Fitting a minibinder to a DUF4783 domain

A protein surface that mixes nonpolar, acidic and basic side chains poses a chemical problem. A binder has to bury the nonpolar groups while compensating any charged group it strips of water. Here that surface was a site made largely of strands on a DUF4783 domain-containing protein from Salinivirgaceae, and the binder was a 72-residue miniprotein.

Target sequence: MLKQIGTVLLLITAFHLHSQTALEMPKKLDLGIKKGDASIVARFFNENLEMAIEGDENIYSARQAEFVLQKFFRAHKPKSFYINHQGGKTNTSYIIGTLSTENGSFKMILLLKKSDISVKIHQLRIENE

Starting binder: MTEEERRELERRGEHFKNRKVRVKADDGGYVEISAEAAAKLIIAPAENGLDEDAERLRRVFEEAEAEFRREE

Backbone model:
Amino acid sequence: MLKQIGTVLLLITAFHLHSQTALEMPKKLDLGIKKGDASIVARFFNENLEMAIEGDENIYSARQAEFVLQKFFRAHKPKSFYINHQGGKTNTSYIIGTLSTENGSFKMILLLKKSDISVKIHQLRIENE
Amino acid sequence: MTEEERRELERRGEHFKNRKVRVKADDGGYVEISAEAAAKLIIAPAENGLDEDAERLRRVFEEAEAEFRREE
């Protein structure tokens, strides 16, 4: 009886850990956000992506998105970035984070997808807190 | 998700765009995002094979929405 309960708990724990592994934000992407370096972040942009800044949603090329993000970072220089929640699966995840800047706090929401060996941003949303 | 379902959800998010929805954070607390962002956050997982996440986020949104309507 006790041995059976112990075995089930081990299997549940192992399965739980395995099934909870979501596609992680790459460390270089995290650094690019924290530094306000749009060129670093843009290395992770999909060829085209949905980007919404303060409610206006558009589909941009990676280069257009880089320019838009650069303007945002110049207007709102990041001080820190904290990931509040990361959900999804091994090949697709979404991230909710808080970006603190010199002149305001923002929520950032990212949709990340993995293709072969690369992780790409397919959506990026930024809104005032 | 059908195109009509997506548009309806986007309209509901826009209607309450000045309200906040609480989503459970990984540290055990909550994070607040706009109702507009919450509605769009349901759509992205639903369209990307994350059905369980989408259903959970939808329930969170609908519970908040019910509260918002009571306050109108």
């Amino acid at each position: 009886m006790l041995k059976q309960i112990g075995t089930v708990l081990l299997l549940i724990t192992a399965f739980h850990l395995h099934s909870q592994t979501a596609l992680e934000m790459p460390k270089k992407l995290d650094l690019g956000i924290k530094k306000g370096d749009a060129s670093i972040v843009a290395r992770f942009f999909n060829e085209n992506l949905e980007m919404a800044i303060e409610g206006d949603e558009n589909i941009y090329s990676a280069r257009q998105a880089e320019f838009v993000l650069q303007k945002f970072f110049r207007a709102h220089k990041p001080k820190s970035f904290y990931i509040n929640h990361q959900g999804g699966k091994t090949n697709t995840s979404y991230i909710i984070g808080t970006l603190s800047t010199e002149n305001g706090s923002f929520k950032m929401i990212l949709l990340l997808k993995k293709s072969d060996i690369s992780v790409k941003i397919h959506q990026l949303r930024i809104e005032n807190e | 998700m059908t195109e009509e379902e997506r548009r309806e959800l986007e309209r509901r998010g826009e209607h309450f765009k000045n309200r906040k929805v609480r989503v459970k954070a990984d540290d055990g607390g909550y994070v607040e995002i706009s109702a507009e962002a919450a509605a769009k956050l349901i759509i992205a997982p639903a369209e990307n094979g994350l059905d369980e996440d989408a259903e959970r986020l939808r329930r969170v949104f609908e519970e908040a929405e019910a509260e918002f309507r009571r306050e109108e």

Nothing was measured: the structures were predictions, and every verdict on binding was inferred from them. Each step made substitutions in the parent sequence, the best binder up to that point, and was compared with it.

1. K40E and L41D altered neighbors in the binder's second helix. K40 had formed a salt bridge with target E57, and L41 had rested on target Y94 and I96. The pair was predicted to be severely damaging, and no reliable binding arrangement emerged. One new carboxylate would have faced an acid and the other a nonpolar patch, so either could have been responsible.

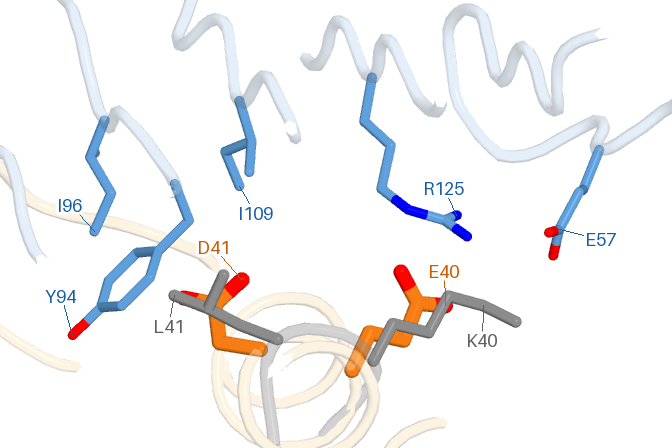
L41D and K40E overlaid on the parent's pose near target E57, Y94, I96 and R125, with old side chains gray, new ones orange and target residues blue. These views use one predicted model apiece and draw its polar contacts as dashes; a bond that most other predictions lack is treated as absent in the text.

2. E36R replaced a second-helix residue with no steady target contact, and R56E removed a third-helix hydrogen bond to target Y94. The variant ranked higher and became the parent sequence. R36 formed a salt bridge with target E57, despite lying near target R125, while E56 only grazed the target. Binder K40 also came to lie against target E50. Better pairing with these acids was a plausible cause, although neither substitution was tested alone.

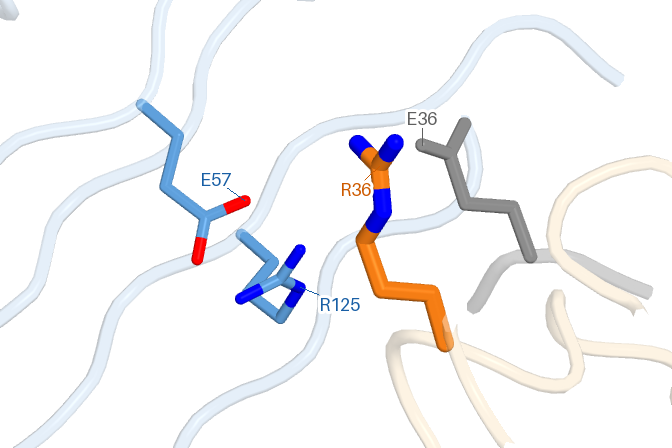
E36R with target E57 and R125.

3. H15R changed a first-helix residue without a steady partner. K40R changed the lysine that paired with target E50 and E57 and whose backbone hydrogen-bonded to target Q123. The calculation disfavored the combination. R15 found no partner either. R40 kept the salt bridges but lost the Q123 bond and lay against the like-charged target R125, a possible cost.

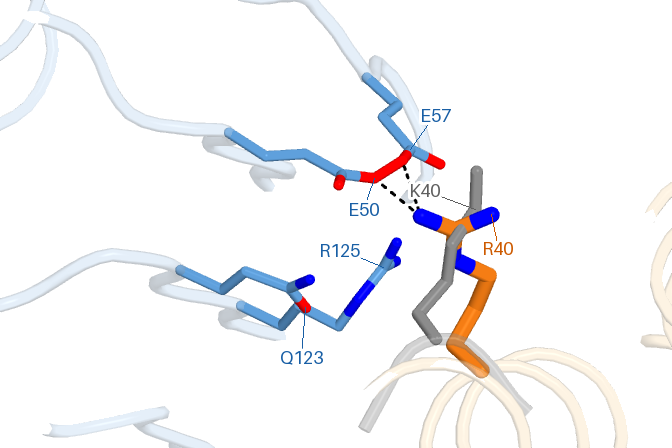
K40R with target E50, E57, Q123 and R125.

4. K40R again replaced the lysine bridging target E50 and E57, now alongside E62D, at a third-helix position with no steady contact. This variant ranked far lower. R40 paired with E50 but no longer E57, and D62 remained unengaged. The lost bridge may have mattered, but the contacts did not readily explain so large a drop.

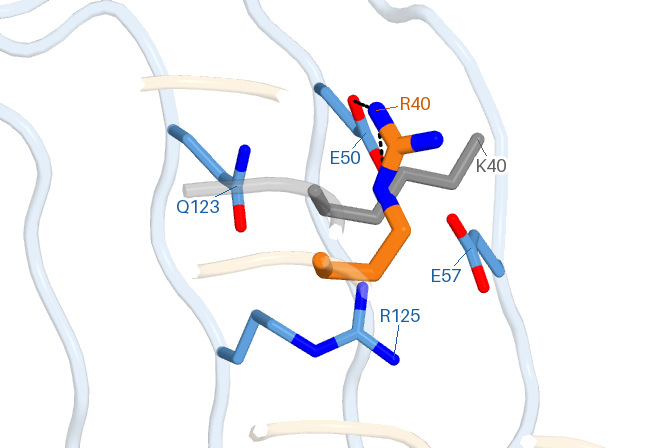
K40R near target E50, E57, Q123 and R125.

5. V31A shortened a second-strand side chain that touched target N84, I96 and K107, while E52L replaced a third-helix residue lying against target K89. The result was computed to be unfavorable. A31 reached only N84, L52 settled on target Y94, and binder K40 lost its bridge to target E57. Alanine probably left the space over I96 underfilled.

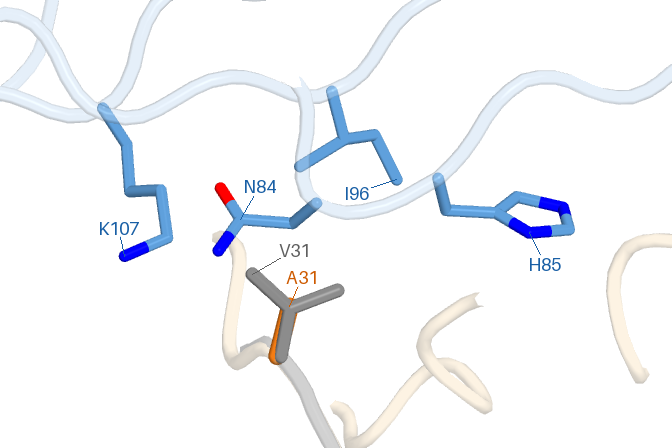
V31A with target N84, H85, I96 and K107.

6. K40R was combined with P45L in the second helix. The lysine had paired with target E50 and E57, and the proline had touched target L111. Together they were predicted to stabilize the complex greatly, and this variant became the parent sequence. R40 kept the salt bridges, L45 lay against target Y94, binder L41 regained target I96, and the backbone of binder G49 bonded to target K89. Leucine offers nonpolar surface and, unlike proline, a backbone NH for the helix. Since K40R had appeared in two losing variants, P45L seemed the likelier source of the gain, though it was never isolated.

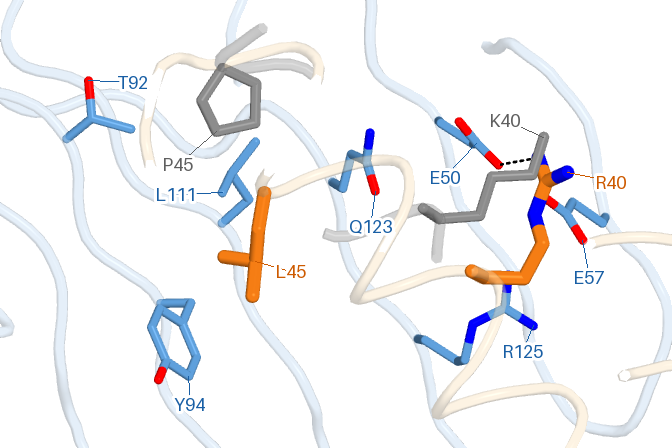
K40R and P45L with target E50, E57, Y94, L111 and R125.

7. G49N and L50K changed the loop after the binder's second helix. G49 had made the backbone bond to target K89, and L50 had nestled against target G88, K89 and T92. The calculation strongly disfavored them. Neither new residue held a steady contact, and binder D53 lost its hydrogen bond to target Y94. A lysine may have been repelled by K89, or the loop may have needed glycine's flexibility.

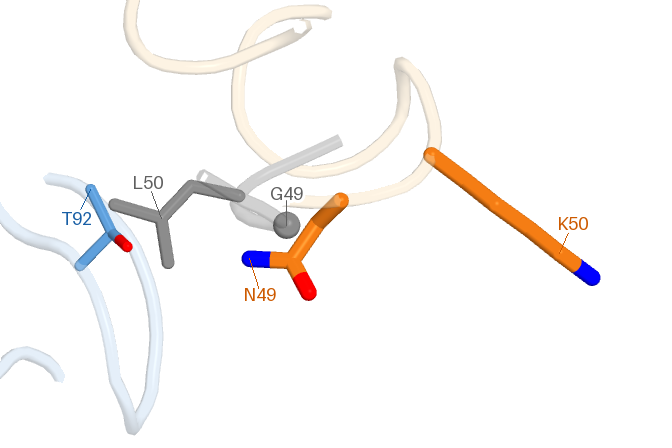
L50K and G49N near target T92, with the parent overlaid on the new pose.

8. S34Y replaced a second-strand serine that hydrogen-bonded to target E127 through both backbone and side chain. L50M replaced the leucine on target G88, K89 and T92. The pair was computed to be highly unfavorable. Y34 kept the backbone bond but lost the side-chain one, and M50 left K89 while reaching target S93 and Y94. A poorer fit of the loop was possible, but the contacts gave no clear reason for so large a penalty.

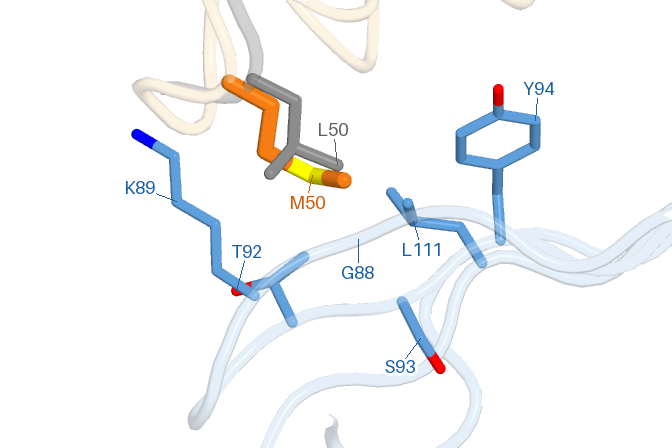
L50M with target G88, K89, T92, S93 and Y94.

9. K20Y and A25F lay in the binder's first strand, where K20 had only brushed target E127, N128 and E129, and A25 had sat against target N84. They were predicted to destabilize the complex greatly. Y20 made little contact, and F25 touched N84 and target H85, but the pose shifted and binder D26 lost its hydrogen bonds to those residues. The ring was probably too bulky for the close approach that the backbone pairing required.

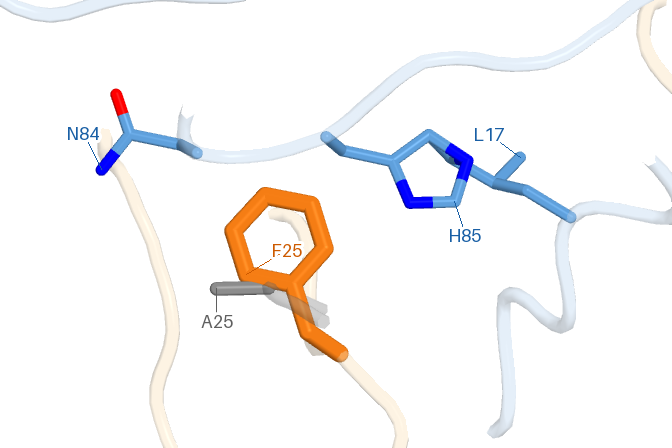
A25F with target L17, N84 and H85, with the parent overlaid on the new pose.

10. L41V shortened the leucine covering target Y94, I96 and I109, and L50F enlarged the one on target G88, K89 and T92. The variant ranked much lower. V41 no longer reached I96. F50 moved toward target K113, keeping T92, and binder N48 lost its hydrogen bond to K113. Too little volume at one position and too much at the other could each have contributed.

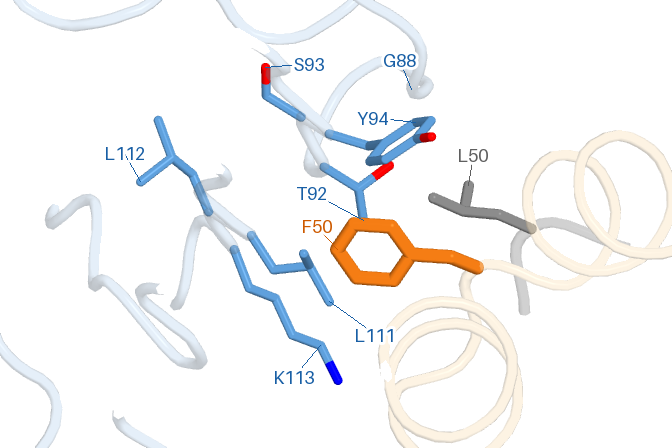
L50F with target G88, T92, Y94, L111 and K113.

11. L45F and L50F put aromatic rings in place of the leucines on target Y94 and on the target's G88, K89 and T92. This was predicted to be very damaging. The rings kept those partners, and F50 also reached Y94, but binder L41 lost Y94 and target I109. The added bulk apparently displaced existing packing.

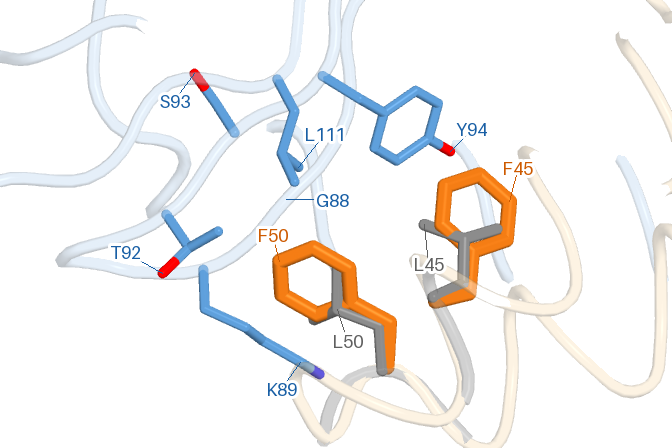
L50F and L45F with target G88, K89, T92 and Y94, with the parent overlaid on the new pose.

12. In the third helix, D53E lengthened an aspartate that hydrogen-bonded to target Y94, and R59E reversed a charge with no steady partner. The calculation disfavored this variant. E53 gained a salt bridge with target K89 but lost the Y94 bond, and binder G49 lost its backbone bond to K89. E59 stayed unengaged. The new ion pair seemingly did not repay the lost hydrogen bonds.

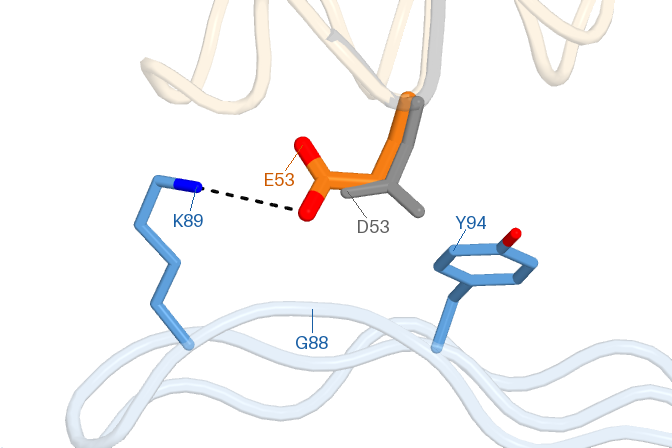
D53E with target G88, K89 and Y94.

13. V31I enlarged the valine on target N84, I96 and K107, and R40E reversed the charge that paired with target E50 and E57. The variant ranked far lower, and its placement on the target was uncertain. As in step 1, glutamate at binder position 40 would have faced acids, making repulsion the likeliest explanation.

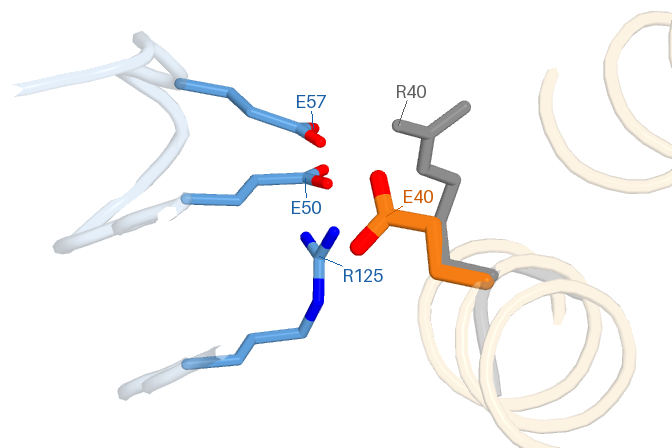
R40E overlaid on the parent's pose near target E50, E57 and R125.

14. V31I, again at the valine on target N84, I96 and K107, was paired with S34I at the serine bonded to target E127. The outcome was computed to be unfavorable. I31 kept the valine's partners, I34 bonded to E127 only through its backbone, and binder L41 lost target I96. Slight crowding or the missing hydroxyl might have been the cause. Because V31I allowed a defined pose here, R40E looked more culpable in step 13.

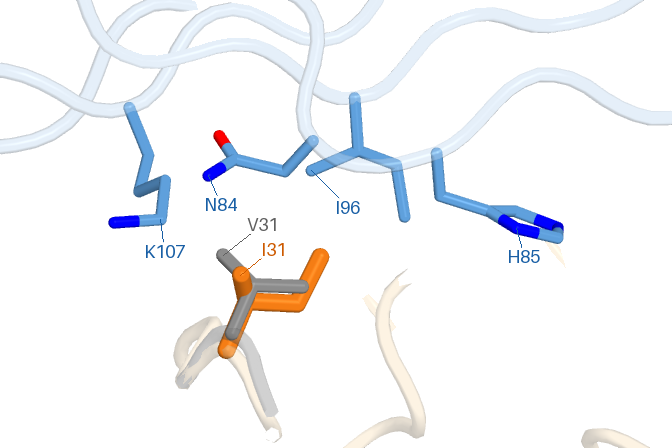
V31I with target N84, H85, I96 and K107.

15. A25F replaced the alanine against target N84, and G49W replaced the glycine bonded to target K89. They were predicted to destabilize the complex. W49 preserved the backbone bond, so that contact did not require glycine. F25 lay on target H85 and I96, and binder D26 again lost its bonds to N84 and H85, reinforcing the inference that the ring obstructed this pairing.

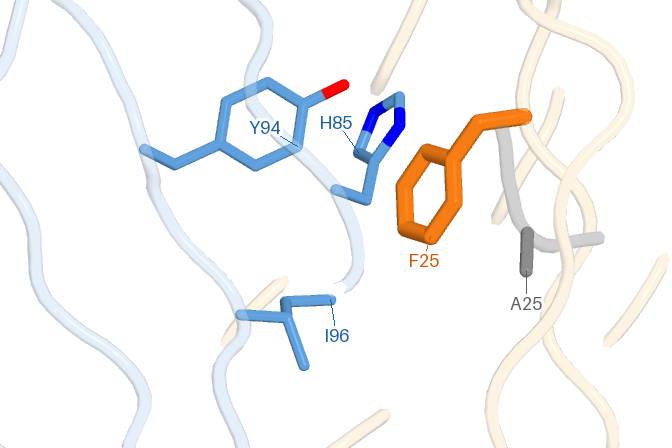
A25F with target H85, Y94 and I96, with the parent overlaid on the new pose.

16. S34M and L45M introduced methionines for the serine bonded to target E127 and the leucine on target Y94. The pair was predicted to be tolerated, ranking about level with the parent sequence, which was retained. M34 kept the backbone bond and lay against E127, while M45 still covered Y94. The serine hydroxyl thus appeared dispensable, and a flexible nonpolar chain seemed adequate at position 45.

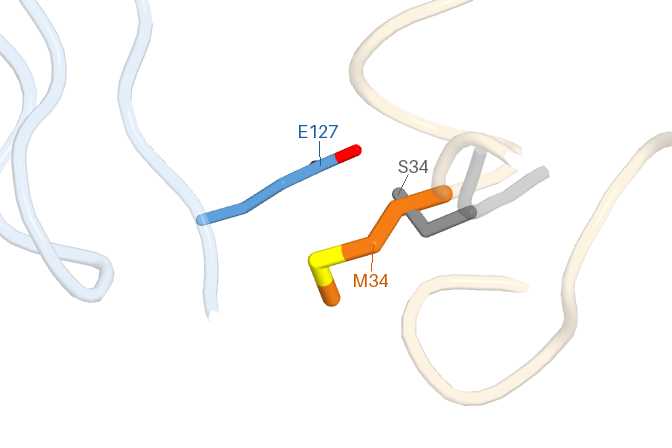
S34M with target E127.

17. L45G removed the side chain on target Y94, and D53T replaced the aspartate hydrogen-bonded to the same tyrosine. The variant ranked lower. G45 barely reached target L111, and T53 touched target G88 and Y94 without the hydrogen bond. Weaker engagement of the tyrosine was a likely cause, perhaps compounded by glycine loosening the helix.

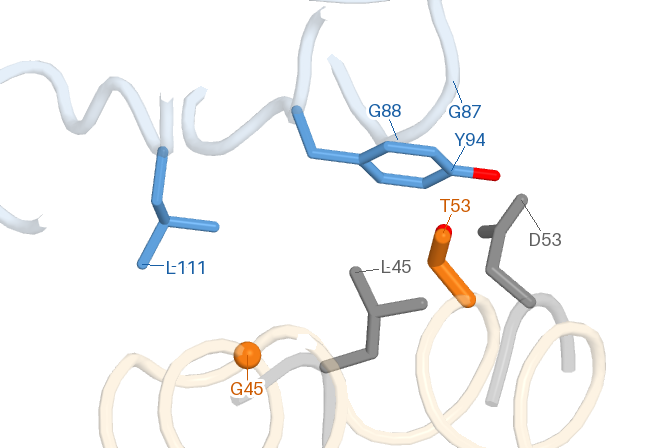
D53T and L45G with target G87, G88, Y94 and L111.

The best design was that of step 6, carrying E36R, K40R, P45L and R56E. It ranked far above the starting binder, and its interface was predicted with confidence.

Final binder: MTEEERRELERRGEHFKNRKVRVKADDGGYVEISARAAARLIIALAENGLDEDAEELRRVFEEAEAEFRREE

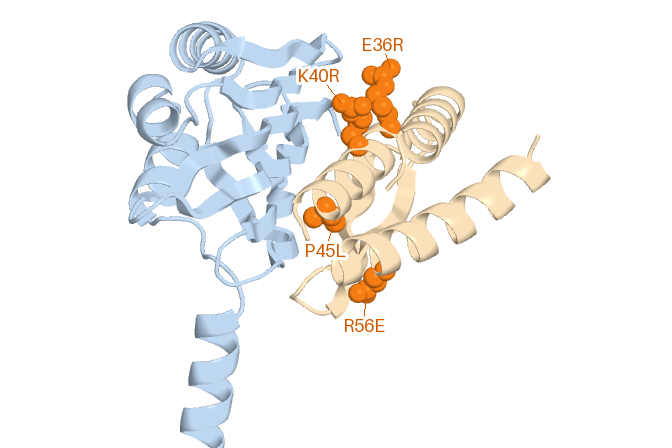
The final complex, with the target pale blue, the binder pale orange and side chains that differ from the start as orange spheres.

Because substitutions came in pairs, the preferences at single positions remained inferences. The predictions favored medium-sized nonpolar side chains over target Y94, I96 and I109: valine at binder position 31, leucine at 41, and leucine or methionine at 45. They favored a positive charge at binder 40, facing target E50 and E57, leucine at binder 50 against the target's G88, K89 and T92, and aspartate at binder 53 to bond with Y94. A small residue at binder 25 let binder D26 pair with target N84 and H85, while the bond from binder 34 to target E127 relied on the backbone and survived each side chain tried. The predictions argued against acids at binder 40 and 41, aromatic rings at 25, 45 and 50, and trimming the side chains that covered the nonpolar patch.